Target, a bacterial RelE/ParE family toxin from a type II toxin-antitoxin system: MTLPLILRPEAVHDLIVAHEWYEEQKVTLGADFLAQASAIFDRIRAFPEMYGIIWQDVRSCSLRRFPYVVYYRVLAERIEVLAVLHGSLNPA

Starting antibody Fv, heavy and light variable domains: VH: QVQLVQSGAEVKKPGASVKVSCKVSGYTADDIYIHWVRQAPGKGLEWMGGFLIIVRAAIYAQKFQGRVTMTEDTSTDTAYMELSSLRSEDTAVYYCATGDLGDLFSINLDPWGQGTLVTVSS VL: QSVVTQPPSVSAAPGQKVTISCSGSSSTIGSFEVSWYQQLPGTAPKLLIYDDTERASGIPDRFSGSKSGTSATLGITGLQTGDEADYYCGTLDKRTWPGVFGGGTKLTVL

Co-folded model of the target and the binder:
């Protein structure tokens, strides 16, 4: 039984911005980006504590094929995705 | 064309939970965003949260965080909203509606389900 | 109260014009597009206007939307008795993301 994965508003915005940017580069590239985000979210759901802590209780995991990093935390009843940022950016 | 058909009306006692279903048909992409909106009798529309199908993840309005769970079953194309610890003020019509990822800087909710009345009374 | 506000009611005679305002802030209407919904009695809301000004499919051109700064306006010309309904604006809020609705405006056609 896996914990539910919940997106913080900031992470939803991050996914939206990245999706739109990649779609502007090439039709279907935004969809590919979201598919890779989905695959990493699946892995985080399956193994919530597999990826290392980078700050306090925040963990990070990189997407395949795209230079983006998922920042998340594991809480008692849920996984919370805090941000999905380009690898050259620092989370706030 | 996309169609949303919701489960029937429910009567619940305070403290119980309710799970409303929303069957989605007529779409060809997994990038649909399912929204849940409620409307208490004589009141306005209140956004509760949504489920982004392609990443199978939810976002909840802060007011409902901790009481609401939104899910989707890909094998049946059915979205679910479950609200726990019901109170009399949760009496409302609960709607599902679709949004499109293609315009992510707005809420463009079309179409809507027919609504599901949930009555919470002792 | 709602982060986005609307007048509770407006009225006008058949054939006339009415406007319905939707007032927000830089965190809502100032940052995001506005949609408008019509809710006839006993029915689900129906999308009228999206992306501030675009009519949804099948919506006659006597319905119009506009935005200036942190306020949006729904205009309805050639009022008909069938336009009697509740009208809602919807947008996003940076703080509560994604959705907020105005409190609704009851249109009476006299």
């Amino acid at each position: 039984m896996t914990l539910p994965l919940i997106l913080r508003p900031e992470a939803v915005h991050d996914l939206i911005v990245a999706h739109e940017w990649y779609e502007e580069q090439k039709v279907t590239l935004g969809a590919d980006f979201l598919a890779q985000a989905s695959a990493i979210f699946d892995r985080i759901r399956a193994f919530p504590e597999m990826y290392g802590i980078i700050w306090q209780d925040v963990r990070s995991c990189s997407l395949r094929r795209f230079p983006y990093v998922v920042y998340y935390r594991v809480l008692a009843e849920r996984i919370e995705v805090l941000a999905v940022l380009h690898g050259s950016l620092n989370p706030a | 064309q996309v169609q949303l058909v919701q489960s029937g009306a429910e009567v619940k006692k305070p403290g119980a939970s309710v799970k409303v279903s929303c069957k989605v048909s007529g779409y060809t992409a997994d990038d649909i965003y399912i929204h849940w909106v409620r409307q208490a009798p004589g009141k306005g529309l209140e956004w509760m949260g949504g489920f982004l199908i392609i990443v199978r993840a939810a976002i909840y309005a802060q007011k409902f965080q901790g009481r609401v769970t939104m899910t989707e079953d890909t094998s049946t194309d059915t979205a679910y909203m479950e609200l726990s610890s019901l109170r009399s003020e949760d009496t409302a019509v609960y709607y599902c509606a679709t949004g499109d990822l293609g315009d992510l800087f707005s809420i463009n909710l079309d179409p809507w389900g027919q609504g599901t009345l949930v009555t919470v009374s002792s | 109260q709602s982060v986005v506000t609307q007048p509770p009611s407006v009225s006008a005679a058949p054939g006339q014009k009415v406007t319905i305002s939707c007032s927000g802030s830089s965190s809502t209407i100032g940052s995001f597009e506005v949609s408008w919904y019509q809710q006839l009695p006993g029915t689900a809301p129906k999308l009228l206007i999206y992306d501030d000004t675009e009519r949804a499919s099948g919506i006659p051109d006597r319905f119009s939307g506009s935005k200036s700064g942190t306020s949006a306006t729904l205009g309805i010309t050639g009022l008909q008795t069938g336009d009697e309904a509740d009208y809602y604006c919807g947008t996003l809020d940076k703080r509560t993301w994604p959705g907020v609705f105005g409190g609704g405006t009851k249109l009476t056609v006299l």

The site spans the target's Leu5–Arg8 segment and two helical stretches, Pro9–Glu20 and Leu34–Arg45. Heavy CDR-H2 supplies most of the starting contacts, joined by CDR-H3 and light CDR-L3. Antibody residues are marked heavy or light and numbered sequentially along each chain; all others are the target's. Every structure and outcome here is a computed prediction, not a laboratory measurement.

## Step 1

What does heavy Val55→Asp + Phe105→His do?

Predicted affinity decreases sharply, and the starting design stays. Heavy Val55, in CDR-H2, rests on the target's Ser38 and Phe41, and heavy Phe105, in CDR-H3, on Ile16 and Glu20. The variant cannot be placed reliably, perhaps because polar groups are costly to bury there.

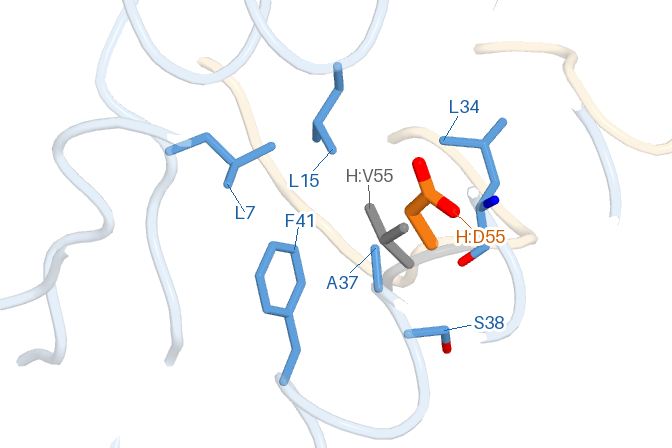
Heavy Val55→Asp, overlaid on the starting pose near target Ser38 and Phe41, with the old side chain gray, the new orange and target residues blue. Only one of the repeated predictions is pictured each time, with dashes for its possible hydrogen bonds; the description keeps to bonds found in a majority of the models.

## Step 2

How does heavy Val55→Phe + Arg56→Lys fare?

Predicted affinity increases greatly, making this the working design. Heavy Phe55 retains valine's contacts, adds the target's Leu15, Leu34 and Ala37, and makes a backbone hydrogen bond to Arg45. Heavy Lys56 preserves the salt bridge to Asp42 and now packs against Arg45. The ring plausibly fills a hydrophobic pocket, though the two mutations share the credit.

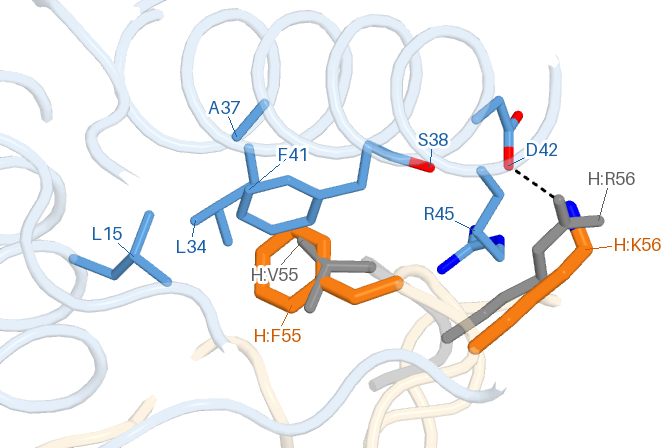
Heavy Val55→Phe + Arg56→Lys with target Leu15, Leu34, Phe41, Asp42 and Arg45.

## Step 3

What follows from heavy Leu52→Arg + Phe55→Arg?

The pair is predicted to be very harmful and is dropped. Heavy Leu52, in CDR-H2, only grazes the target's Leu7, while heavy Phe55 occupies the pocket. No dependable pose emerges, and two charges probably suit these nonpolar surroundings poorly.

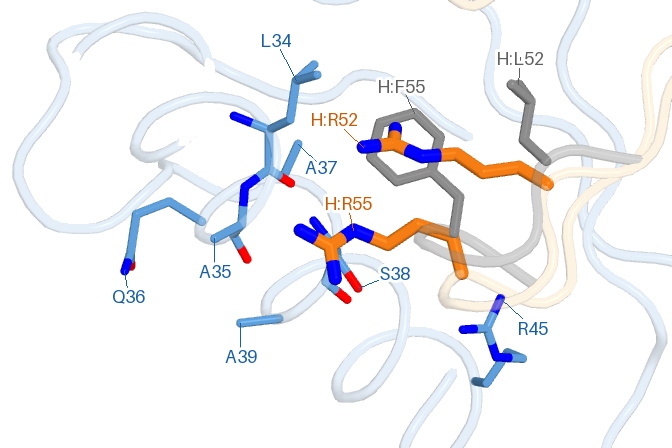
Heavy Leu52→Arg + Phe55→Arg, overlaid on the earlier pose near target Leu34, Ser38 and Arg45.

## Step 4

What about heavy Phe55→Gln + Phe105→Tyr + light Thr96→His + Trp97→Asp?

Predicted affinity decreases steeply, so the working design stands. In CDR-L3, light Trp97 covers the target's Pro9, Val12, His13 and Ile16, while light Thr96 brushes Pro9. Three aromatic contact residues become more polar at once, and with no trustworthy pose, none can be singled out.

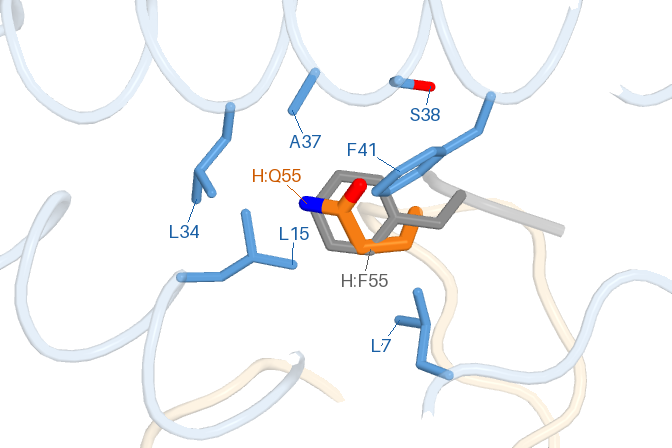
Heavy Phe55→Gln among target Leu15, Leu34 and Phe41.

## Step 5

How does heavy Phe55→Gln + Gly102→His compare?

This is predicted to be very harmful and is discarded. Heavy Gly102, in CDR-H3, lies just within reach of the target's His19. Placement is again uncertain: glutamine's amide may lack partners in the pocket, or histidine may crowd the loop.

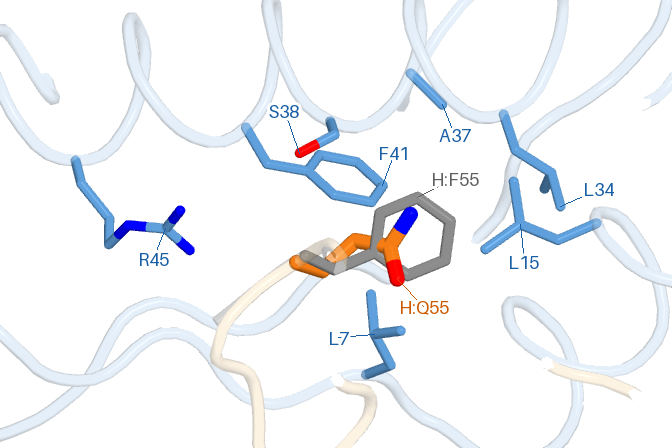
Heavy Phe55→Gln with target Leu15, Phe41 and Arg45.

## Step 6

What happens with heavy Phe55→Leu + Leu104→Gly?

Predicted affinity decreases, and neither mutation is kept. Heavy Leu55 still meets the target's Ala37, Ser38 and Phe41 but misses Leu15 and Leu34, suggesting an underfilled pocket. In CDR-H3, heavy Gly104 gives up leucine's contacts with Ile16 and Leu34.

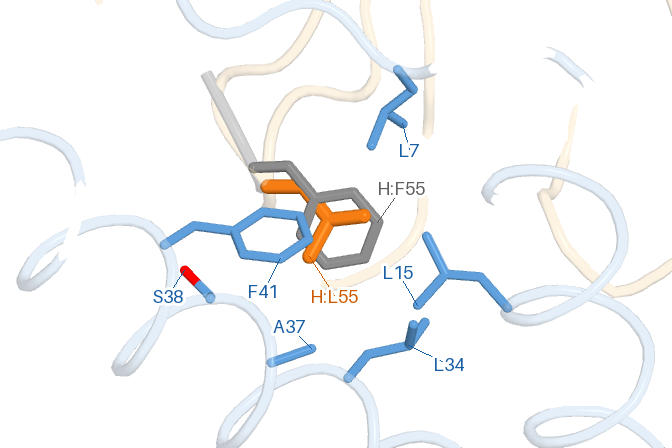
Heavy Phe55→Leu beside target Leu15, Leu34, Ala37 and Phe41.

## Step 7

Where does heavy Ile54→Ser + Phe105→Met lead?

The combination is predicted to be harmful and is set aside. Heavy Ser54, in CDR-H2, retains the backbone hydrogen bond to the target's Ser38. Heavy Met105 holds Ile16 and Glu20 but loses Val17, and heavy Phe55 slips off Ala37. A flexible chain may cover the helix less well than a ring.

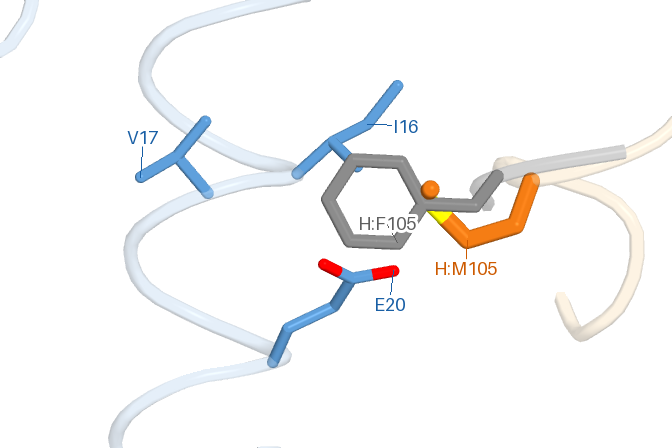
Heavy Phe105→Met with target Ile16, Val17 and Glu20.

## Step 8

What comes of heavy Leu104→Gly + light Ser31→Ala + Trp97→Leu + Pro98→Leu?

Predicted affinity increases, and all four enter the working design. Light Leu97 keeps the target's Pro9 and His13, trading Val12 and Ile16 for Glu10. Light Leu98 reaches Pro9, where proline had no lasting contact. Heavy Gly104 sheds packing, but heavy Phe105 gains His13; light residue 31, in CDR-L1, stays off the interface. Better nonpolar cover around Pro9 may explain the gain, though no mutation is isolated.

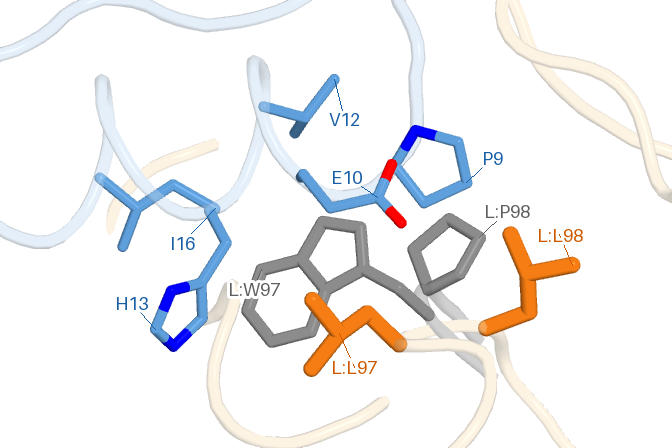
Light Trp97→Leu + Pro98→Leu with target Pro9, Glu10 and His13.

## Step 9

What is the effect of heavy Ala57→Asn + Phe105→Arg?

Predicted affinity decreases greatly, leaving the working design unchanged. Heavy Asn57, in CDR-H2, hydrogen-bonds to the backbone of the target's Leu7 but loses alanine's contact with Leu5. Heavy Arg105 abandons the ring's contacts with His13, Ile16, Val17 and Glu20. The Asp42 salt bridge and backbone bonds to Ser38 and Arg45 also vanish, apparently outweighing new packing elsewhere.

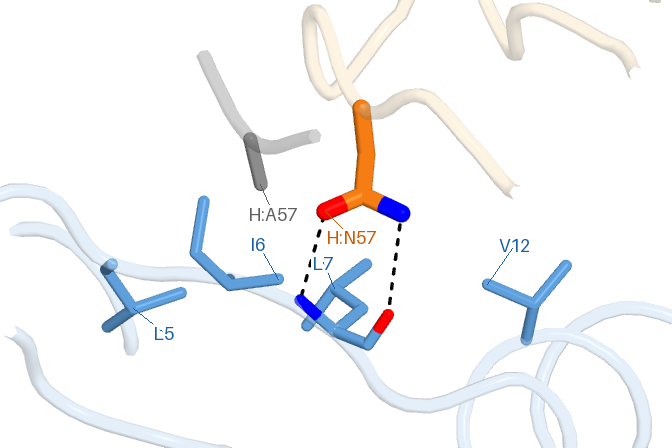
Heavy Ala57→Asn along target Leu5, Ile6 and Leu7.

## Step 10

How does heavy Lys56→His + light Leu98→Tyr turn out?

The pair is predicted to be harmful and is not adopted. Light Tyr98 touches the target's Pro9, as leucine does. Heavy His56, shorter and mostly neutral, forfeits the salt bridge to Asp42. That likely costs more than is saved by easing repulsion from Arg45.

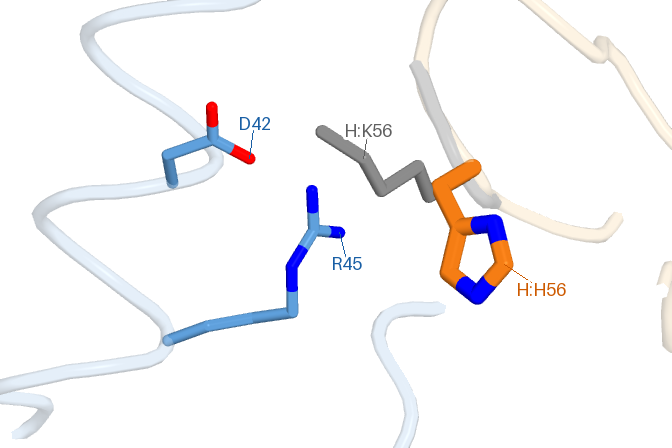
Heavy Lys56→His with target Asp42 and Arg45.

## Step 11

What does heavy Phe55→Leu + Leu101→Trp bring?

Predicted affinity decreases, so the working design remains. In CDR-H3, heavy Trp101 extends leucine's contact with the target's Leu34 to Leu15, Ile16 and His19. Heavy Leu55, however, again misses Leu15 and Leu34. Touching them from another loop seemingly cannot replace filling the pocket.

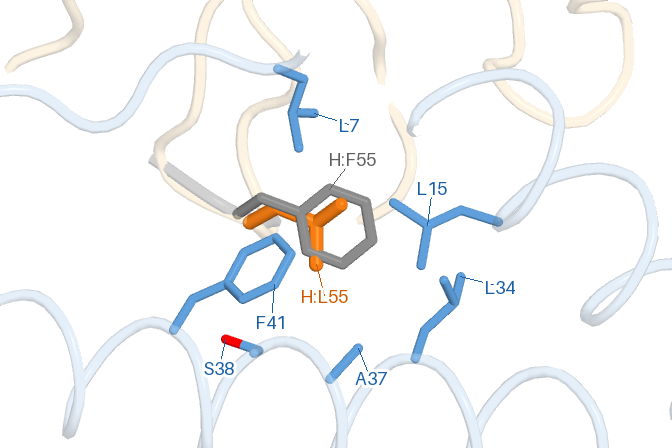
Heavy Phe55→Leu among target Leu15, Leu34 and Phe41.

## Step 12

What results from heavy Ile59→Gln + light Leu98→Pro?

These are predicted to be harmful and are dropped. Heavy Gln59, in CDR-H2, keeps the target's Val12 but loses Pro9, and restoring light Pro98 removes another contact there. Uncovering Pro9's nonpolar ring is a reasonable explanation.

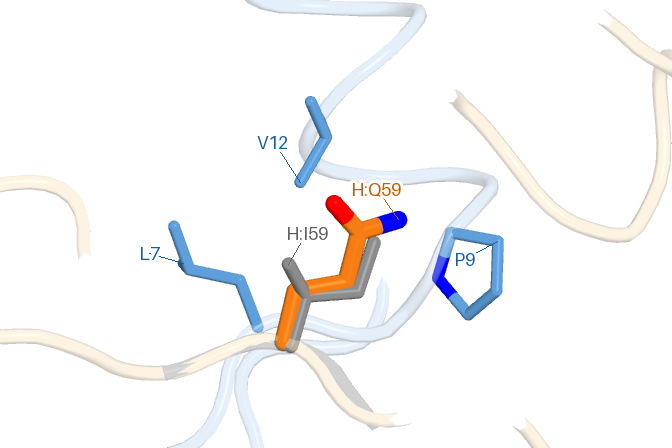
Heavy Ile59→Gln near target Pro9 and Val12.

## Step 13

How does heavy Phe55→Tyr + Leu101→Met perform?

Predicted affinity decreases sharply, and neither carries forward. Heavy Tyr55 keeps all of phenylalanine's contacts, while heavy Met101 merely skims the target's Ile16 and Leu34. The contacts hardly explain so large a loss; burying tyrosine's hydroxyl may contribute.

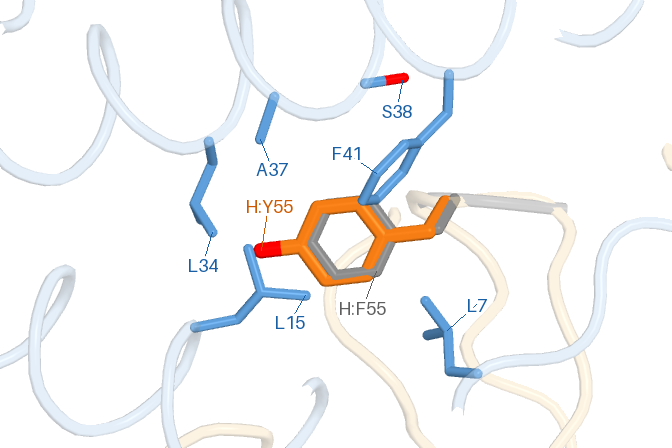
Heavy Phe55→Tyr with target Leu15, Leu34 and Phe41.

## Step 14

What happens with heavy Phe55→Ile + Leu101→Phe?

The combination is predicted to be very harmful and is discarded. Heavy Phe101 spreads over the target's Leu15, Ile16, His19 and Leu34, but heavy Ile55 loses Leu15, Leu34 and Ala37. Heavy Ala58 also loses its backbone bond with Leu5. Short, branched isoleucine probably fits the pocket poorly.

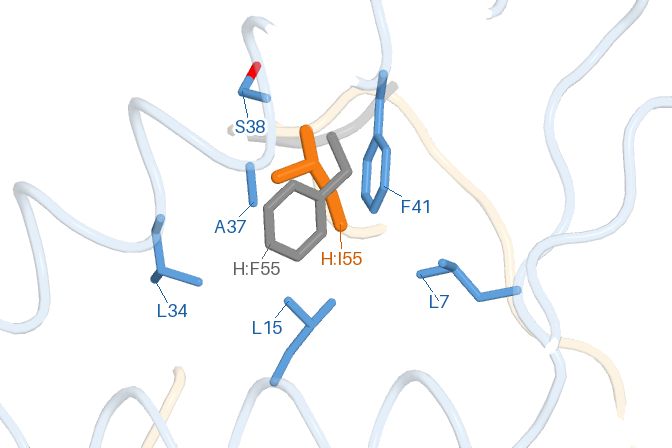
Heavy Phe55→Ile beside target Ala37, Ser38 and Phe41.

## Step 15

What does heavy Ile59→Met + Asp100→Lys do?

Predicted affinity increases, and this becomes the working design. Heavy Met59 rests on the target's Pro9 and Val12, just as isoleucine does, and heavy residue 100, in CDR-H3, has no stable target contact before or after. The contacts leave the gain unexplained; a closer fit or the charge reversal could contribute.

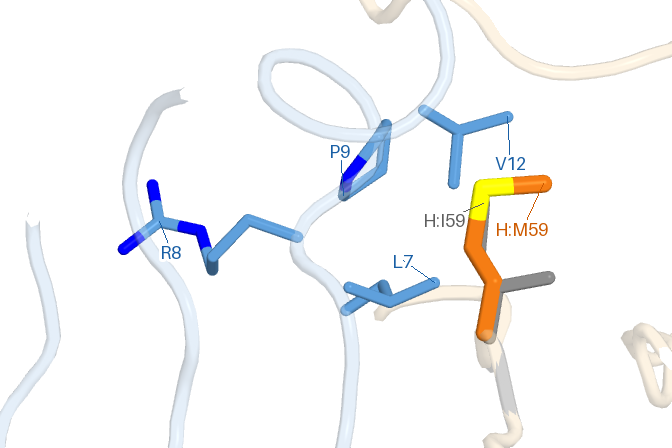
Heavy Ile59→Met with target Pro9 and Val12.

## What the target favors

The best design combines steps 2, 8 and 15, with a confidently modelled interface and predicted affinity far above the start.

Its sequence: VH: QVQLVQSGAEVKKPGASVKVSCKVSGYTADDIYIHWVRQAPGKGLEWMGGFLIIFKAAMYAQKFQGRVTMTEDTSTDTAYMELSSLRSEDTAVYYCATGKLGDGFSINLDPWGQGTLVTVSS VL: QSVVTQPPSVSAAPGQKVTISCSGSSSTIGAFEVSWYQQLPGTAPKLLIYDDTERASGIPDRFSGSKSGTSATLGITGLQTGDEADYYCGTLDKRTLLGVFGGGTKLTVL

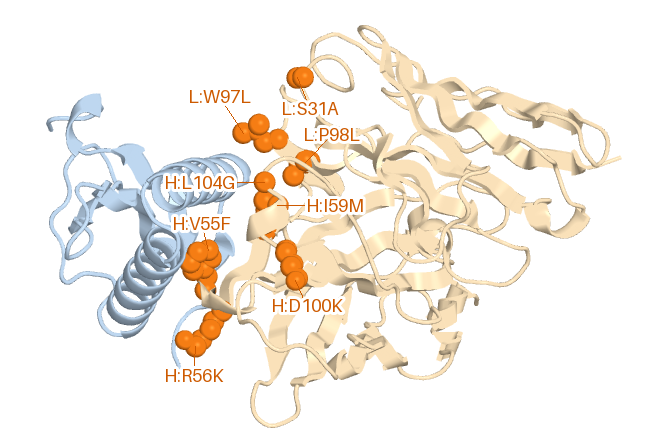
The final complex, target pale blue and antibody pale orange, with side chains that differ from the start as orange spheres.

The predictions favor an interface centered on CDR-H2, although mutations always come in groups, so individual preferences are inferred. Heavy position 55 suits phenylalanine, in the pocket of the target's Leu15, Leu34, Ala37, Ser38 and Phe41. Heavy 56 suits a long positive side chain that reaches Asp42. Small heavy Ala57 packs on Leu5 and Leu7, while heavy Ala58 pairs with their backbone.

Along the target's Pro9–Glu20 helix, the models prefer nonpolar cover: methionine at heavy 59 and leucines at light 97 and 98 around Pro9, and phenylalanine at heavy 105 over His13, Ile16 and Val17.

They disfavor polar, charged or smaller replacements for either phenylalanine, tyrosine at heavy 55, losing the salt bridge and uncovering Pro9. Larger rings at heavy 101 add contacts but do not rescue a design lacking heavy Phe55.